Engineer: The target is an AlpA family transcriptional regulator from Roseobacteraceae, possibly just one domain of it: MNSIHHTSKPWVDCPPSGRLLRPQEVFERTGLSRSQVYAMIADGNFPPFLKVSTRAAAMPEAWLECFVNDRAQAALMDIR

The starting binder is an antibody Fv, numbered sequentially along each chain: VH: DVQLQESGPSLVKPSQTLSLTCSVTGDSITSDDWSWIRKFPGNRLEYMGFVNRDGDAYYNPSLKSRISITRDTSKNQYYLDLNSVTTEDTATYYCANDDGDYWGQGTLVTVSA VL: DIVLTQSPATLSVTPGNSVSLSCRASQSVFDSLHWYQQKSHESPRLLIKYADERASGIPSRFSGSGSGTDFTLSINSVETEDFGMYFCQQVWGYPSTFGGGTKLEIK

A model of the two together, with the target as the first chain:
């Protein structure tokens, strides 16, 4: 199963569903700061925001959940 | 009230390492992300990078091979090391929390032979 | 890197008049743009965050507007303490980047 070799973008295979999350809500839900999230996005290690309007970008909730689930699964499978 | 203070040498020779310290009072450095920003002659500002509240550092790709940002939680300080400096690195260096609410007063570092 | 272009480079104004400063981004930064003031021999001071939200303690004569690529800082009834440099910063892309600044000076 190729996902166990630390797939860099698990949200790519996750259909975008749920509500759209604004950046501040992503920061609040993950506990990660703005700069950390954007640094991780630039490195390909966090789901990107999508354009919603000229003023707003947002992330599908399912992509964030997929990211969180991937991190949790990786931690549970860590054999040291 | 949170306060930041830069310290370090004001003159560094080319090819040496520029090393600066930011001392933080009024809050723990584990409660925020902390960045280094520099201002060149001519008022150009450059974001250099930050260390997050877990101690992981992230760098401007333009500086990636030369820069290191670290911290010491027991001293409530974080640090900038910039290797192999040239006169192009002459600037006023600021420490700041990454959200921009708190800035140090800045320290001018001149790179000159 | 996202380039921010500020205009004008210098703006001369008589105290009491109102001014607008422009910041344009090379690509959309949505509402993720901050404004700072920096007076001579001082550190930057955060004025406006996320395009239009005044930072704590900032007088109401300062306001921000815009989204996407075009942003404006407005100062109603400029006071003598307002003279200095003004910078925009985008916090959408990494690394964060700053504009080249606008100098506000007394006419």
């Amino acid at each position: 199963m190729n996902s166990i070799h630390h797939t860099s973008k698990p949200w790519v295979d996750c259909p975008p569903s749920g509500r759209l999350l604004r950046p501040q809500e992503v920061f609040e839900r993950t506990g990660l700061s703005r700069s950390q999230v954007y640094a991780m996005i630039a490195d390909g290690n966090f789901p990107p925001f999508l354009k919603v309007s000229t003023r707003a970008a947002a992330m599908p909730e399912a992509w964030l959940e997929c990211f969180v689930n991937d991190r949790a699964q990786a931690a549970l499978m860590d054999i040291r | 009230d949170v306060q930041l203070q830069e310290s370090g040498p004001s003159l560094v020779k080319p090819s040496q390492t520029l090393s600066l310290t930011c001392s933080v009072t009024g809050d723990s450095i584990t409660s925020d992300d902390w960045s280094w920003i520099r201002k060149f002659p001519g008022n150009r500002l450059e974001y250099m990078g930050f260390v997050n509240r877990d101690g992981d550092a992230y760098y401007n790709p333009s500086l990636k091979s030369r820069i290191s940002i670290t911290r010491d939680t027991s001293k409530n300080q974080y640090y900038l090391d910039l290797n192999s400096v040239t006169t192009e690195d002459t600037a006023t260096y600021y420490c700041a929390n990454d959200d921009g609410d708190y800035w140090g007063q800045g320290t001018l570092v001149t790179v000159s032979a | 890197d996202i380039v921010l272009t500020q205009s004008p480079a210098t703006l001369s104004v008589t105290p009491g008049n109102s001014v607008s400063l422009s910041c344009r981004a090379s690509q959309s930064v949505f509402d993720s743009l901050h404004w700072y003031q920096q007076k001579s021999h001082e550190s930057p001071r955060l004025l406006i965050k996320y395009a239009d939200e005044r930072a704590s303690g900032i007088p109401s004569r300062f306001s921000g507007s815009g989204s996407g690529t075009d942003f404006t800082l407005s100062i109603n009834s400029v006071e003598t303490e307002d003279f200095g440099m003004y910078f925009c910063q985008q916090v959408w892309g990494y690394p964060s980047t700053f504009g080249g600044g606008t100098k506000l000076e007394i006419k």

Where do they meet?

Analyst: The site includes the target's helical residues Arg34, Ser35, Gln36, Tyr38 and Ala39, with loop residues Ser33, Lys51 and Thr54 to Ala57. The heavy chain sits mainly over Ser35 and Gln36, and the light chain over Tyr38 and the later loop. Every structure and binding effect here comes from computer prediction, with nothing measured in a laboratory.

Engineer: The first round is heavy-chain p.Asn52Arg, in CDR-H2, where the asparagine hydrogen-bonds to target Gln36. What happens?

Analyst: It is predicted to be very harmful, and the antibody has no reliable placement. A long, charged arginine probably cannot fit where a short polar group meets Gln36.

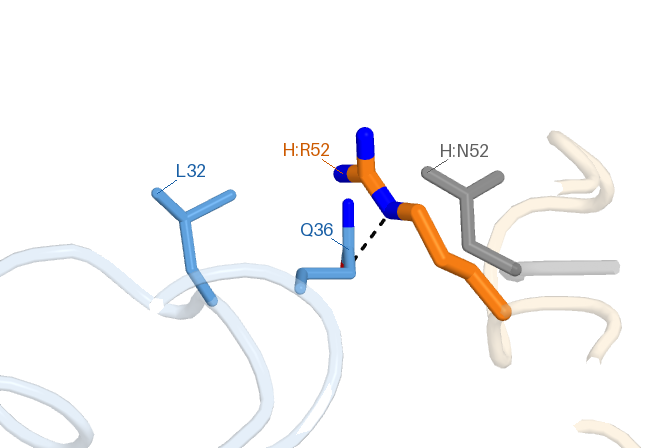
Heavy-chain p.Asn52Arg near target Leu32 and Gln36, with the old side chain gray, the new one orange and target residues blue. The close-ups each come from a single predicted structure, whose polar contacts are dashed; only those that persist from model to model count as bonds in the text.

Engineer: What about light-chain p.Ser28Gly? That CDR-L1 serine only grazes target Thr54.

Analyst: The change is predicted to be harmless, with no gain either. Glycine makes no lasting contact, so the serine side chain seems to contribute little. The starting sequence remains the working design.

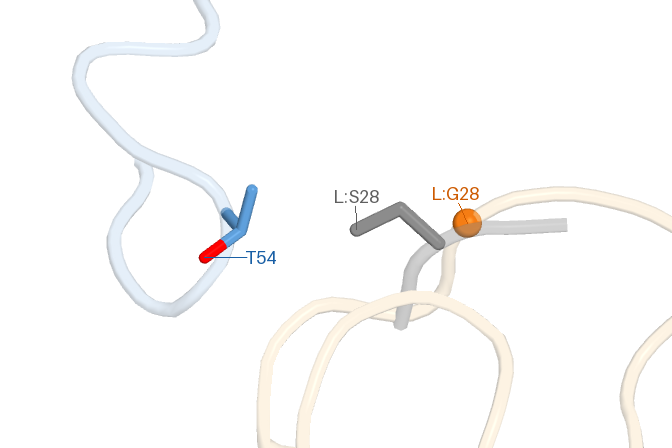
Light-chain p.Ser28Gly beside target Thr54.

Engineer: Heavy-chain Asp98, in CDR-H3, forms a salt bridge with target Arg34 and a hydrogen bond to Ser35. How does p.Asp98Glu fare?

Analyst: It too is predicted to be harmless, and is not adopted. Glutamate lies against Ser35 and keeps that hydrogen bond but loses the salt bridge, suggesting that this pairing is dispensable.

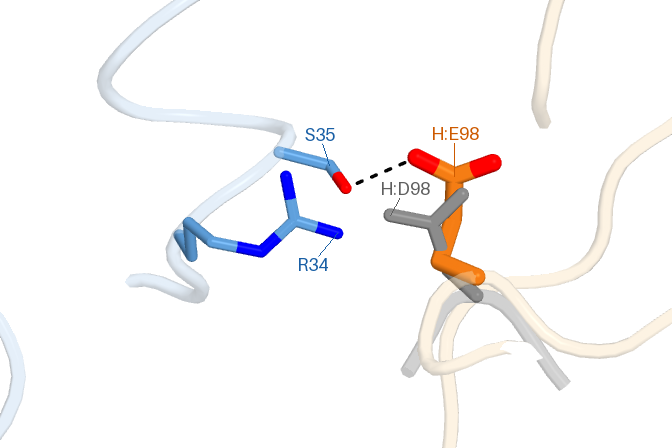
Heavy-chain p.Asp98Glu with target Arg34 and Ser35.

Engineer: And heavy-chain p.Asp98Asn, replacing the same partner of Arg34 and Ser35?

Analyst: That is predicted to diminish binding, and the pose becomes uncertain. Asparagine is similar in size but neutral. Since glutamate is tolerated, the negative charge may matter, perhaps by accepting a stronger hydrogen bond from Ser35.

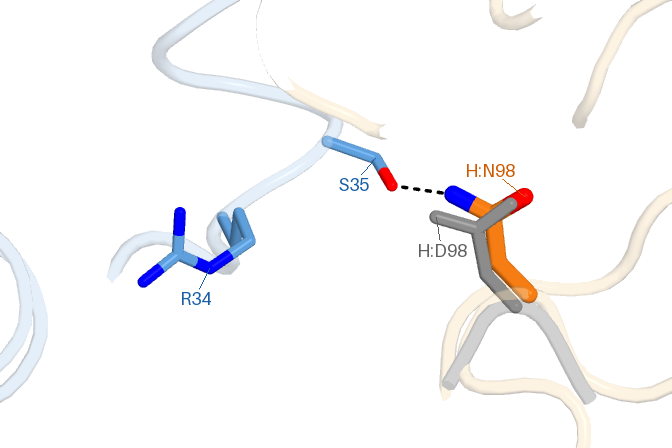
Heavy-chain p.Asp98Asn with target Arg34 and Ser35.

Engineer: Light-chain Tyr94, in CDR-L3, rests on target Ala39. What does p.Tyr94Lys do?

Analyst: It is predicted to diminish binding sharply, leaving no dependable pose. Alanine offers a nonpolar surface, and burying a charge against it is probably costly.

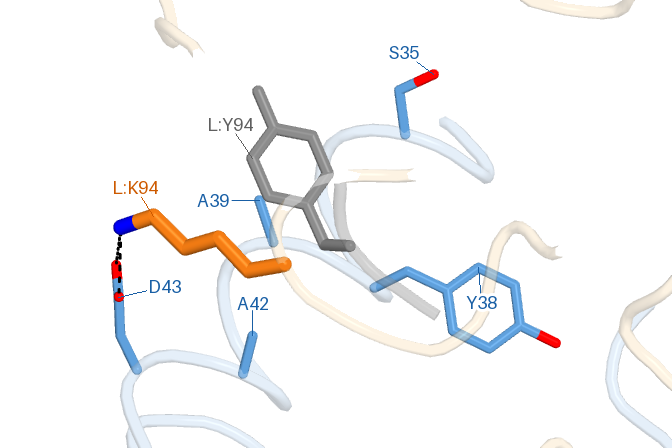
Light-chain p.Tyr94Lys near target Ser35, Tyr38, Ala39, Ala42 and Asp43.

Engineer: Next is heavy-chain p.Tyr58Trp, in CDR-H2. The tyrosine hydrogen-bonds to target Gln36 and lies against it and Ala39.

Analyst: This is predicted to boost binding, and it enters the working design. Tryptophan gives up the bond to Gln36, but covers Gln36, Ala39 and Met40 and hydrogen-bonds to target Asp43. The broader ring and its NH donor probably suit a helix face with nonpolar surface beside an acid.

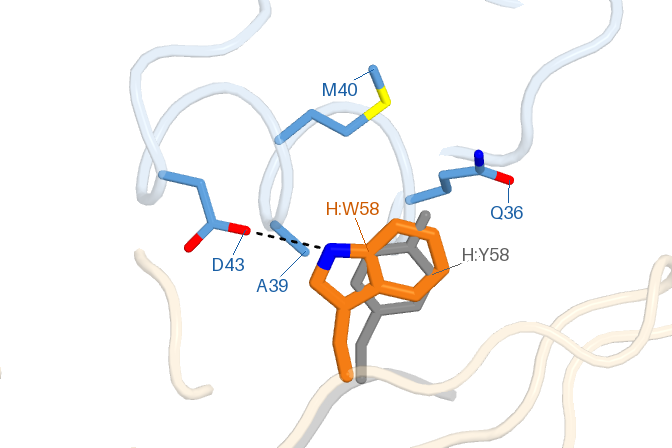
Heavy-chain p.Tyr58Trp with target Gln36, Ala39, Met40 and Asp43.

Engineer: Light-chain Tyr94 now touches target Ala39 and Ala42. How about p.Tyr94Met?

Analyst: In this design it is predicted to be harmful. Methionine contacts target Tyr38 instead. Heavy-chain Phe50 and Trp58 both lose touch with Gln36, and Trp58 loses its bond to Asp43. The cost may therefore lie in disturbing these neighbors.

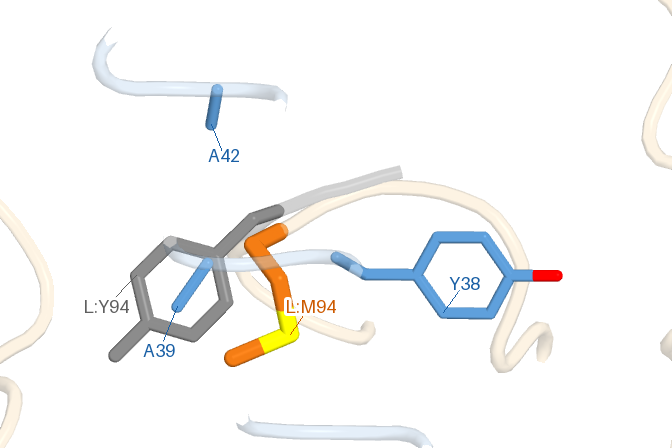
Light-chain p.Tyr94Met with target Tyr38, Ala39 and Ala42.

Engineer: Heavy-chain Phe50, in CDR-H2, sits against target Ser35, Gln36 and Ala39. What comes of p.Phe50Tyr?

Analyst: It is predicted to be severely harmful, with no trustworthy arrangement of the complex. Only a hydroxyl is added, so I infer that this spot lacks either room or a partner for it.

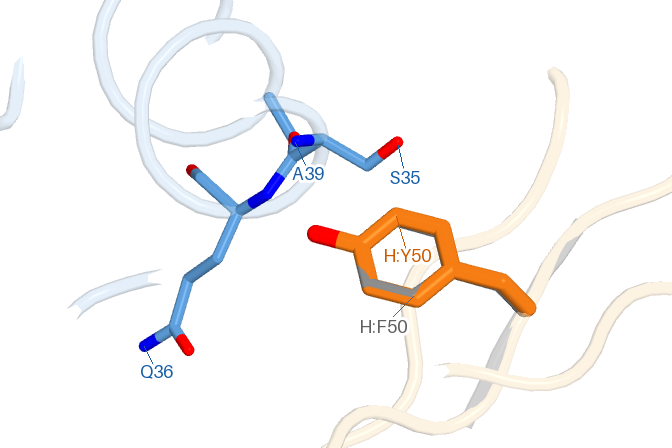
Heavy-chain p.Phe50Tyr superimposed on the working design's pose, with target Ser35, Gln36 and Ala39.

Engineer: In CDR-L1, light-chain Phe30 contacts target Lys51, Arg55, Ala56 and Ala57. What does p.Phe30Leu do?

Analyst: It is predicted to be helpful and is carried forward. Leucine still meets Lys51, Arg55 and Ala57, while the surroundings shift. The light-chain Ser28 backbone gains a hydrogen bond to Lys51, light-chain Ser32 gains one to Arg34, and heavy-chain Asp33 settles against Ser35. Heavy-chain Asp98 loses its salt bridge, and light-chain Val91 and Trp92 lose packing against target Arg34 and Phe49, respectively. A smaller hydrophobic side chain may let CDR-L1 seat more snugly.

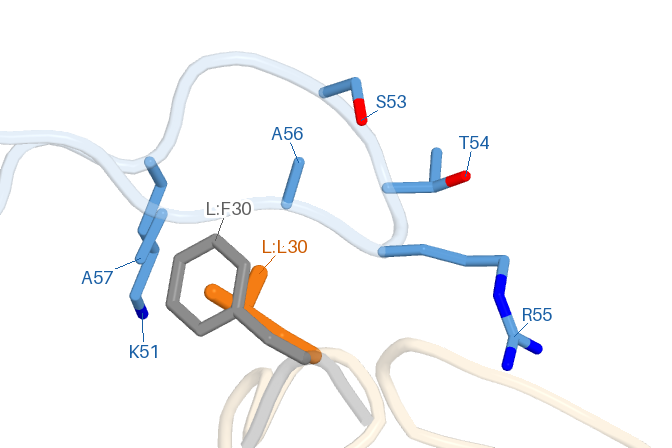
Light-chain p.Phe30Leu with target Lys51 and Ser53 through Ala57.

Engineer: Heavy-chain Phe50 still lies on target Ser35, Gln36 and Ala39. And p.Phe50Gln?

Analyst: The change is predicted to diminish binding greatly, and no convincing pose emerges. Together with tyrosine, this suggests that the position needs a fully nonpolar side chain of about phenylalanine's size.

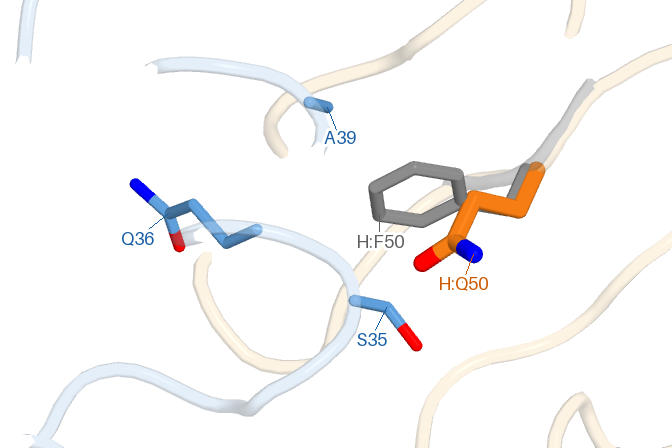
Heavy-chain p.Phe50Gln superimposed on the working design's pose, with target Ser35, Gln36 and Ala39.

Engineer: Now take heavy-chain p.Asn52Ser, at the asparagine bonded to target Gln36.

Analyst: This is predicted to boost binding, and joins Trp58 and Leu30 in the working design. Serine keeps the hydrogen bond and nestles against Gln36, which also gains a bond from heavy-chain Asp54. Light-chain Tyr94 picks up target Tyr38, although heavy-chain Phe50 and Trp58 leave Gln36, and Trp58 leaves Met40. A small polar residue probably gives Gln36 room to reach its partners, which fits the arginine result.

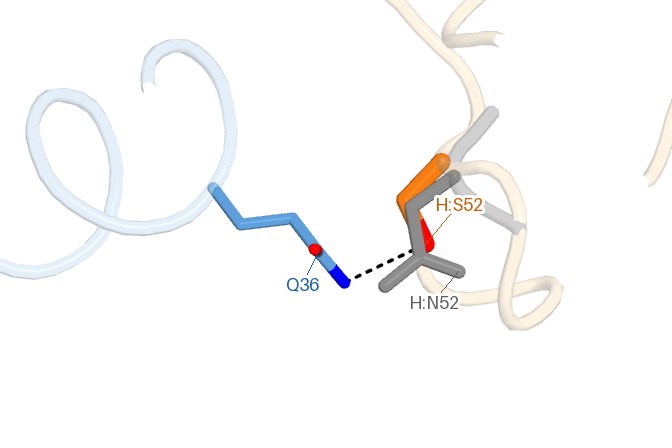
Heavy-chain p.Asn52Ser beside target Gln36.

Engineer: With light-chain Tyr94 against target Tyr38 and Ala39, what does p.Tyr94Thr give?

Analyst: It is predicted to be strongly harmful, and the binding position is left in doubt. Short, branched threonine probably cannot span the surface that the ring covers.

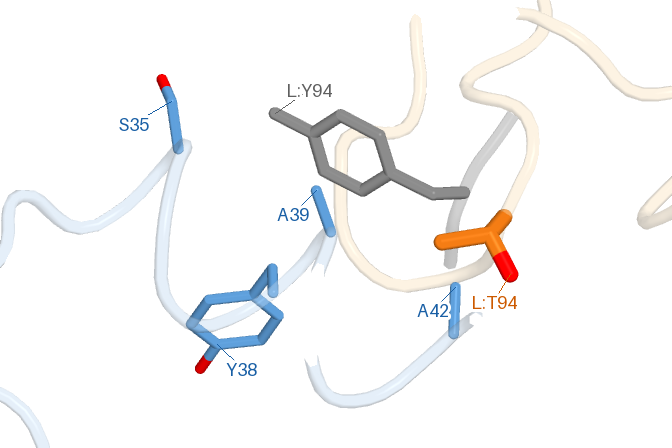
Light-chain p.Tyr94Thr superimposed on the working design's pose, with target Ser35, Tyr38, Ala39 and Ala42.

Engineer: Light-chain Asp52, in CDR-L2, makes a salt bridge with target Arg55. What about p.Asp52Ile?

Analyst: That is predicted to be harmless, but offers no advantage, so aspartate stays. Isoleucine merely brushes Arg55. The salt bridge may add little because light-chain Asp31 can also pair with that arginine.

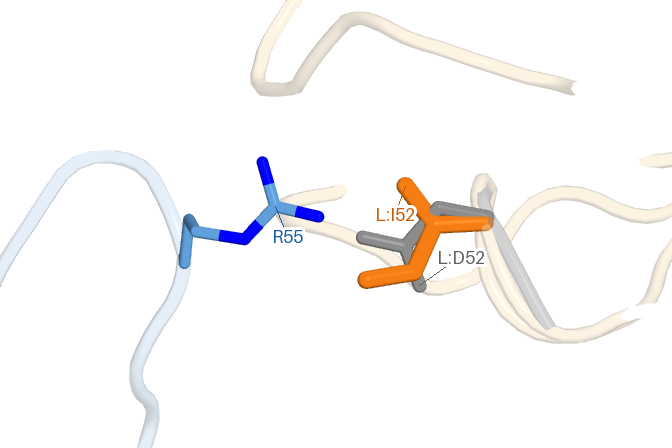
Light-chain p.Asp52Ile beside target Arg55.

Engineer: Heavy-chain Asp98 now touches and hydrogen-bonds to target Ser35. How does p.Asp98Leu do?

Analyst: It is predicted to diminish binding drastically, with no credible docking. Leucine has neither a charge nor a side-chain acceptor for the serine hydroxyl. The Arg34 salt bridge is already absent, so the series points to Ser35 as the likely reason an acid is preferred.

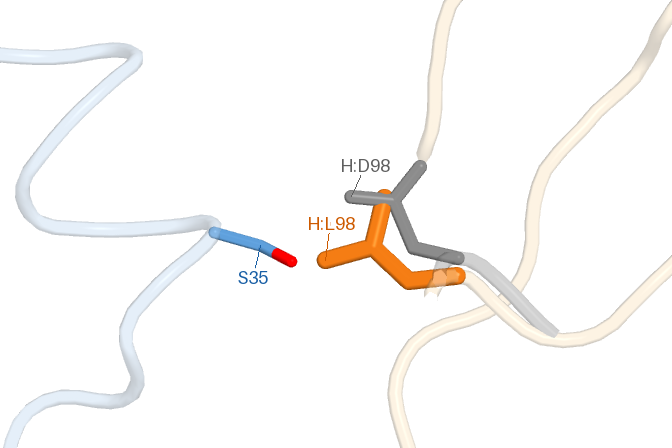
Heavy-chain p.Asp98Leu superimposed on the working design's pose, with target Ser35.

Engineer: Light-chain p.Tyr94Met comes up again, now with the tyrosine on target Tyr38 and Ala39. What is the outcome?

Analyst: Here it is predicted to be harmless, though tyrosine is retained. Methionine covers Tyr38, Ala39 and Ala42, and light-chain Val91 regains packing against Arg34, while heavy-chain Ser52 loses its bond to Gln36. A long nonpolar side chain can apparently stand in for the ring in some settings. Leu30 and Ser52 have both arrived since the earlier attempt, so neither alone can be credited.

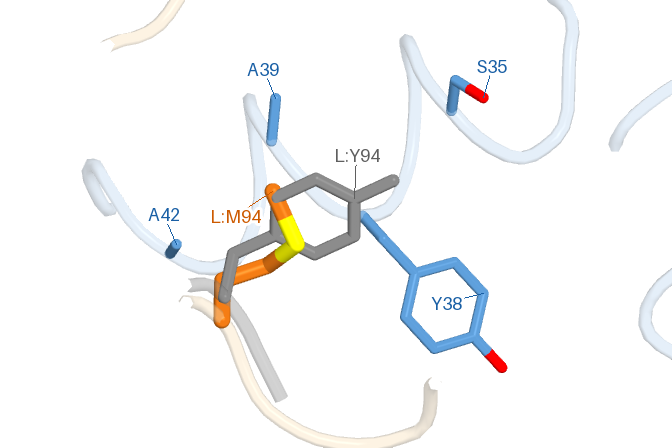
Light-chain p.Tyr94Met with target Ser35, Tyr38, Ala39 and Ala42.

Engineer: Light-chain Ser32, in CDR-L1, hydrogen-bonds to target Arg34. What does p.Ser32Ala do?

Analyst: It is predicted to be harmful, so serine stays. Alanine makes only faint contact with Arg34. Because the change simply removes a hydroxyl, the lost hydrogen bond is the likely cause.

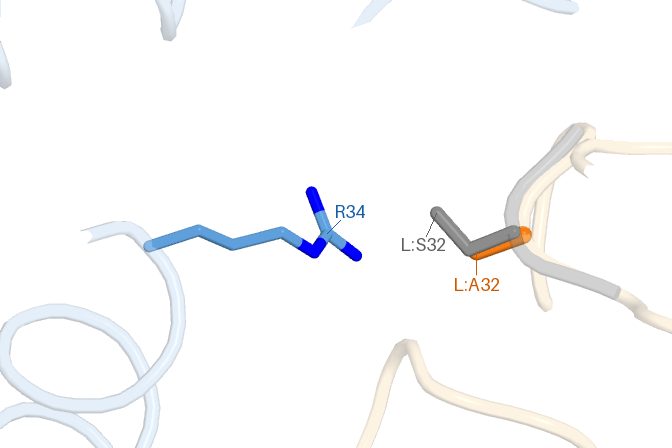
Light-chain p.Ser32Ala beside target Arg34.

Engineer: Which design comes out best overall?

Analyst: The one with heavy-chain p.Asn52Ser + p.Tyr58Trp and light-chain p.Phe30Leu. It is predicted to bind far better than the start, with a confidently modelled interface. Its sequence is: VH: DVQLQESGPSLVKPSQTLSLTCSVTGDSITSDDWSWIRKFPGNRLEYMGFVSRDGDAWYNPSLKSRISITRDTSKNQYYLDLNSVTTEDTATYYCANDDGDYWGQGTLVTVSA VL: DIVLTQSPATLSVTPGNSVSLSCRASQSVLDSLHWYQQKSHESPRLLIKYADERASGIPSRFSGSGSGTDFTLSINSVETEDFGMYFCQQVWGYPSTFGGGTKLEIK

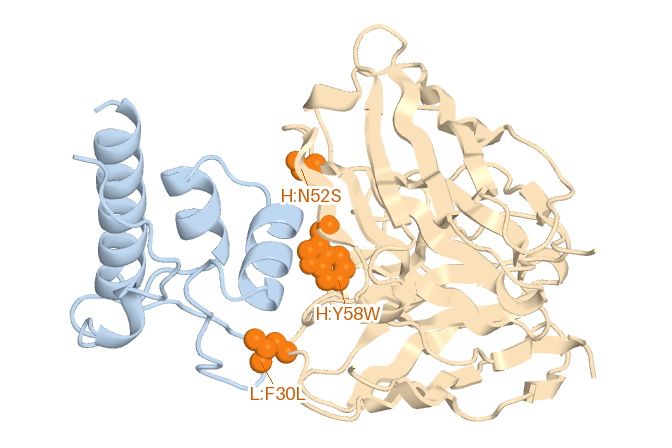
The whole final complex, with the target pale blue, the binder pale orange and side chains that differ from the start as orange spheres.

Engineer: So what does this target want from a binder?

Analyst: Along the target helix, the predictions favor large, mostly nonpolar side chains: heavy-chain Phe50 over Ser35 and Ala39, heavy-chain Trp58 over Ala39 and reaching Asp43, and light-chain Tyr94 over Tyr38 and Ala39. Around these they favor well-placed polar groups: an acid at heavy-chain 98 for Ser35, a small serine at heavy-chain 52 for Gln36, and the hydroxyl of light-chain Ser32 for Arg34. Against the target loop from Lys51 to Ala57, leucine is preferred to phenylalanine at light-chain 30.

They argue against adding polarity at heavy-chain 50, placing a long positive residue at heavy-chain 52, or removing the charge at heavy-chain 98. At light-chain 94, avoid lysine and threonine, and treat methionine as dependent on its surroundings. Snug fit and particular hydrogen bonds appear to matter more than the salt bridges from heavy-chain Asp98 and light-chain Asp52, each of which can be lost at little predicted cost.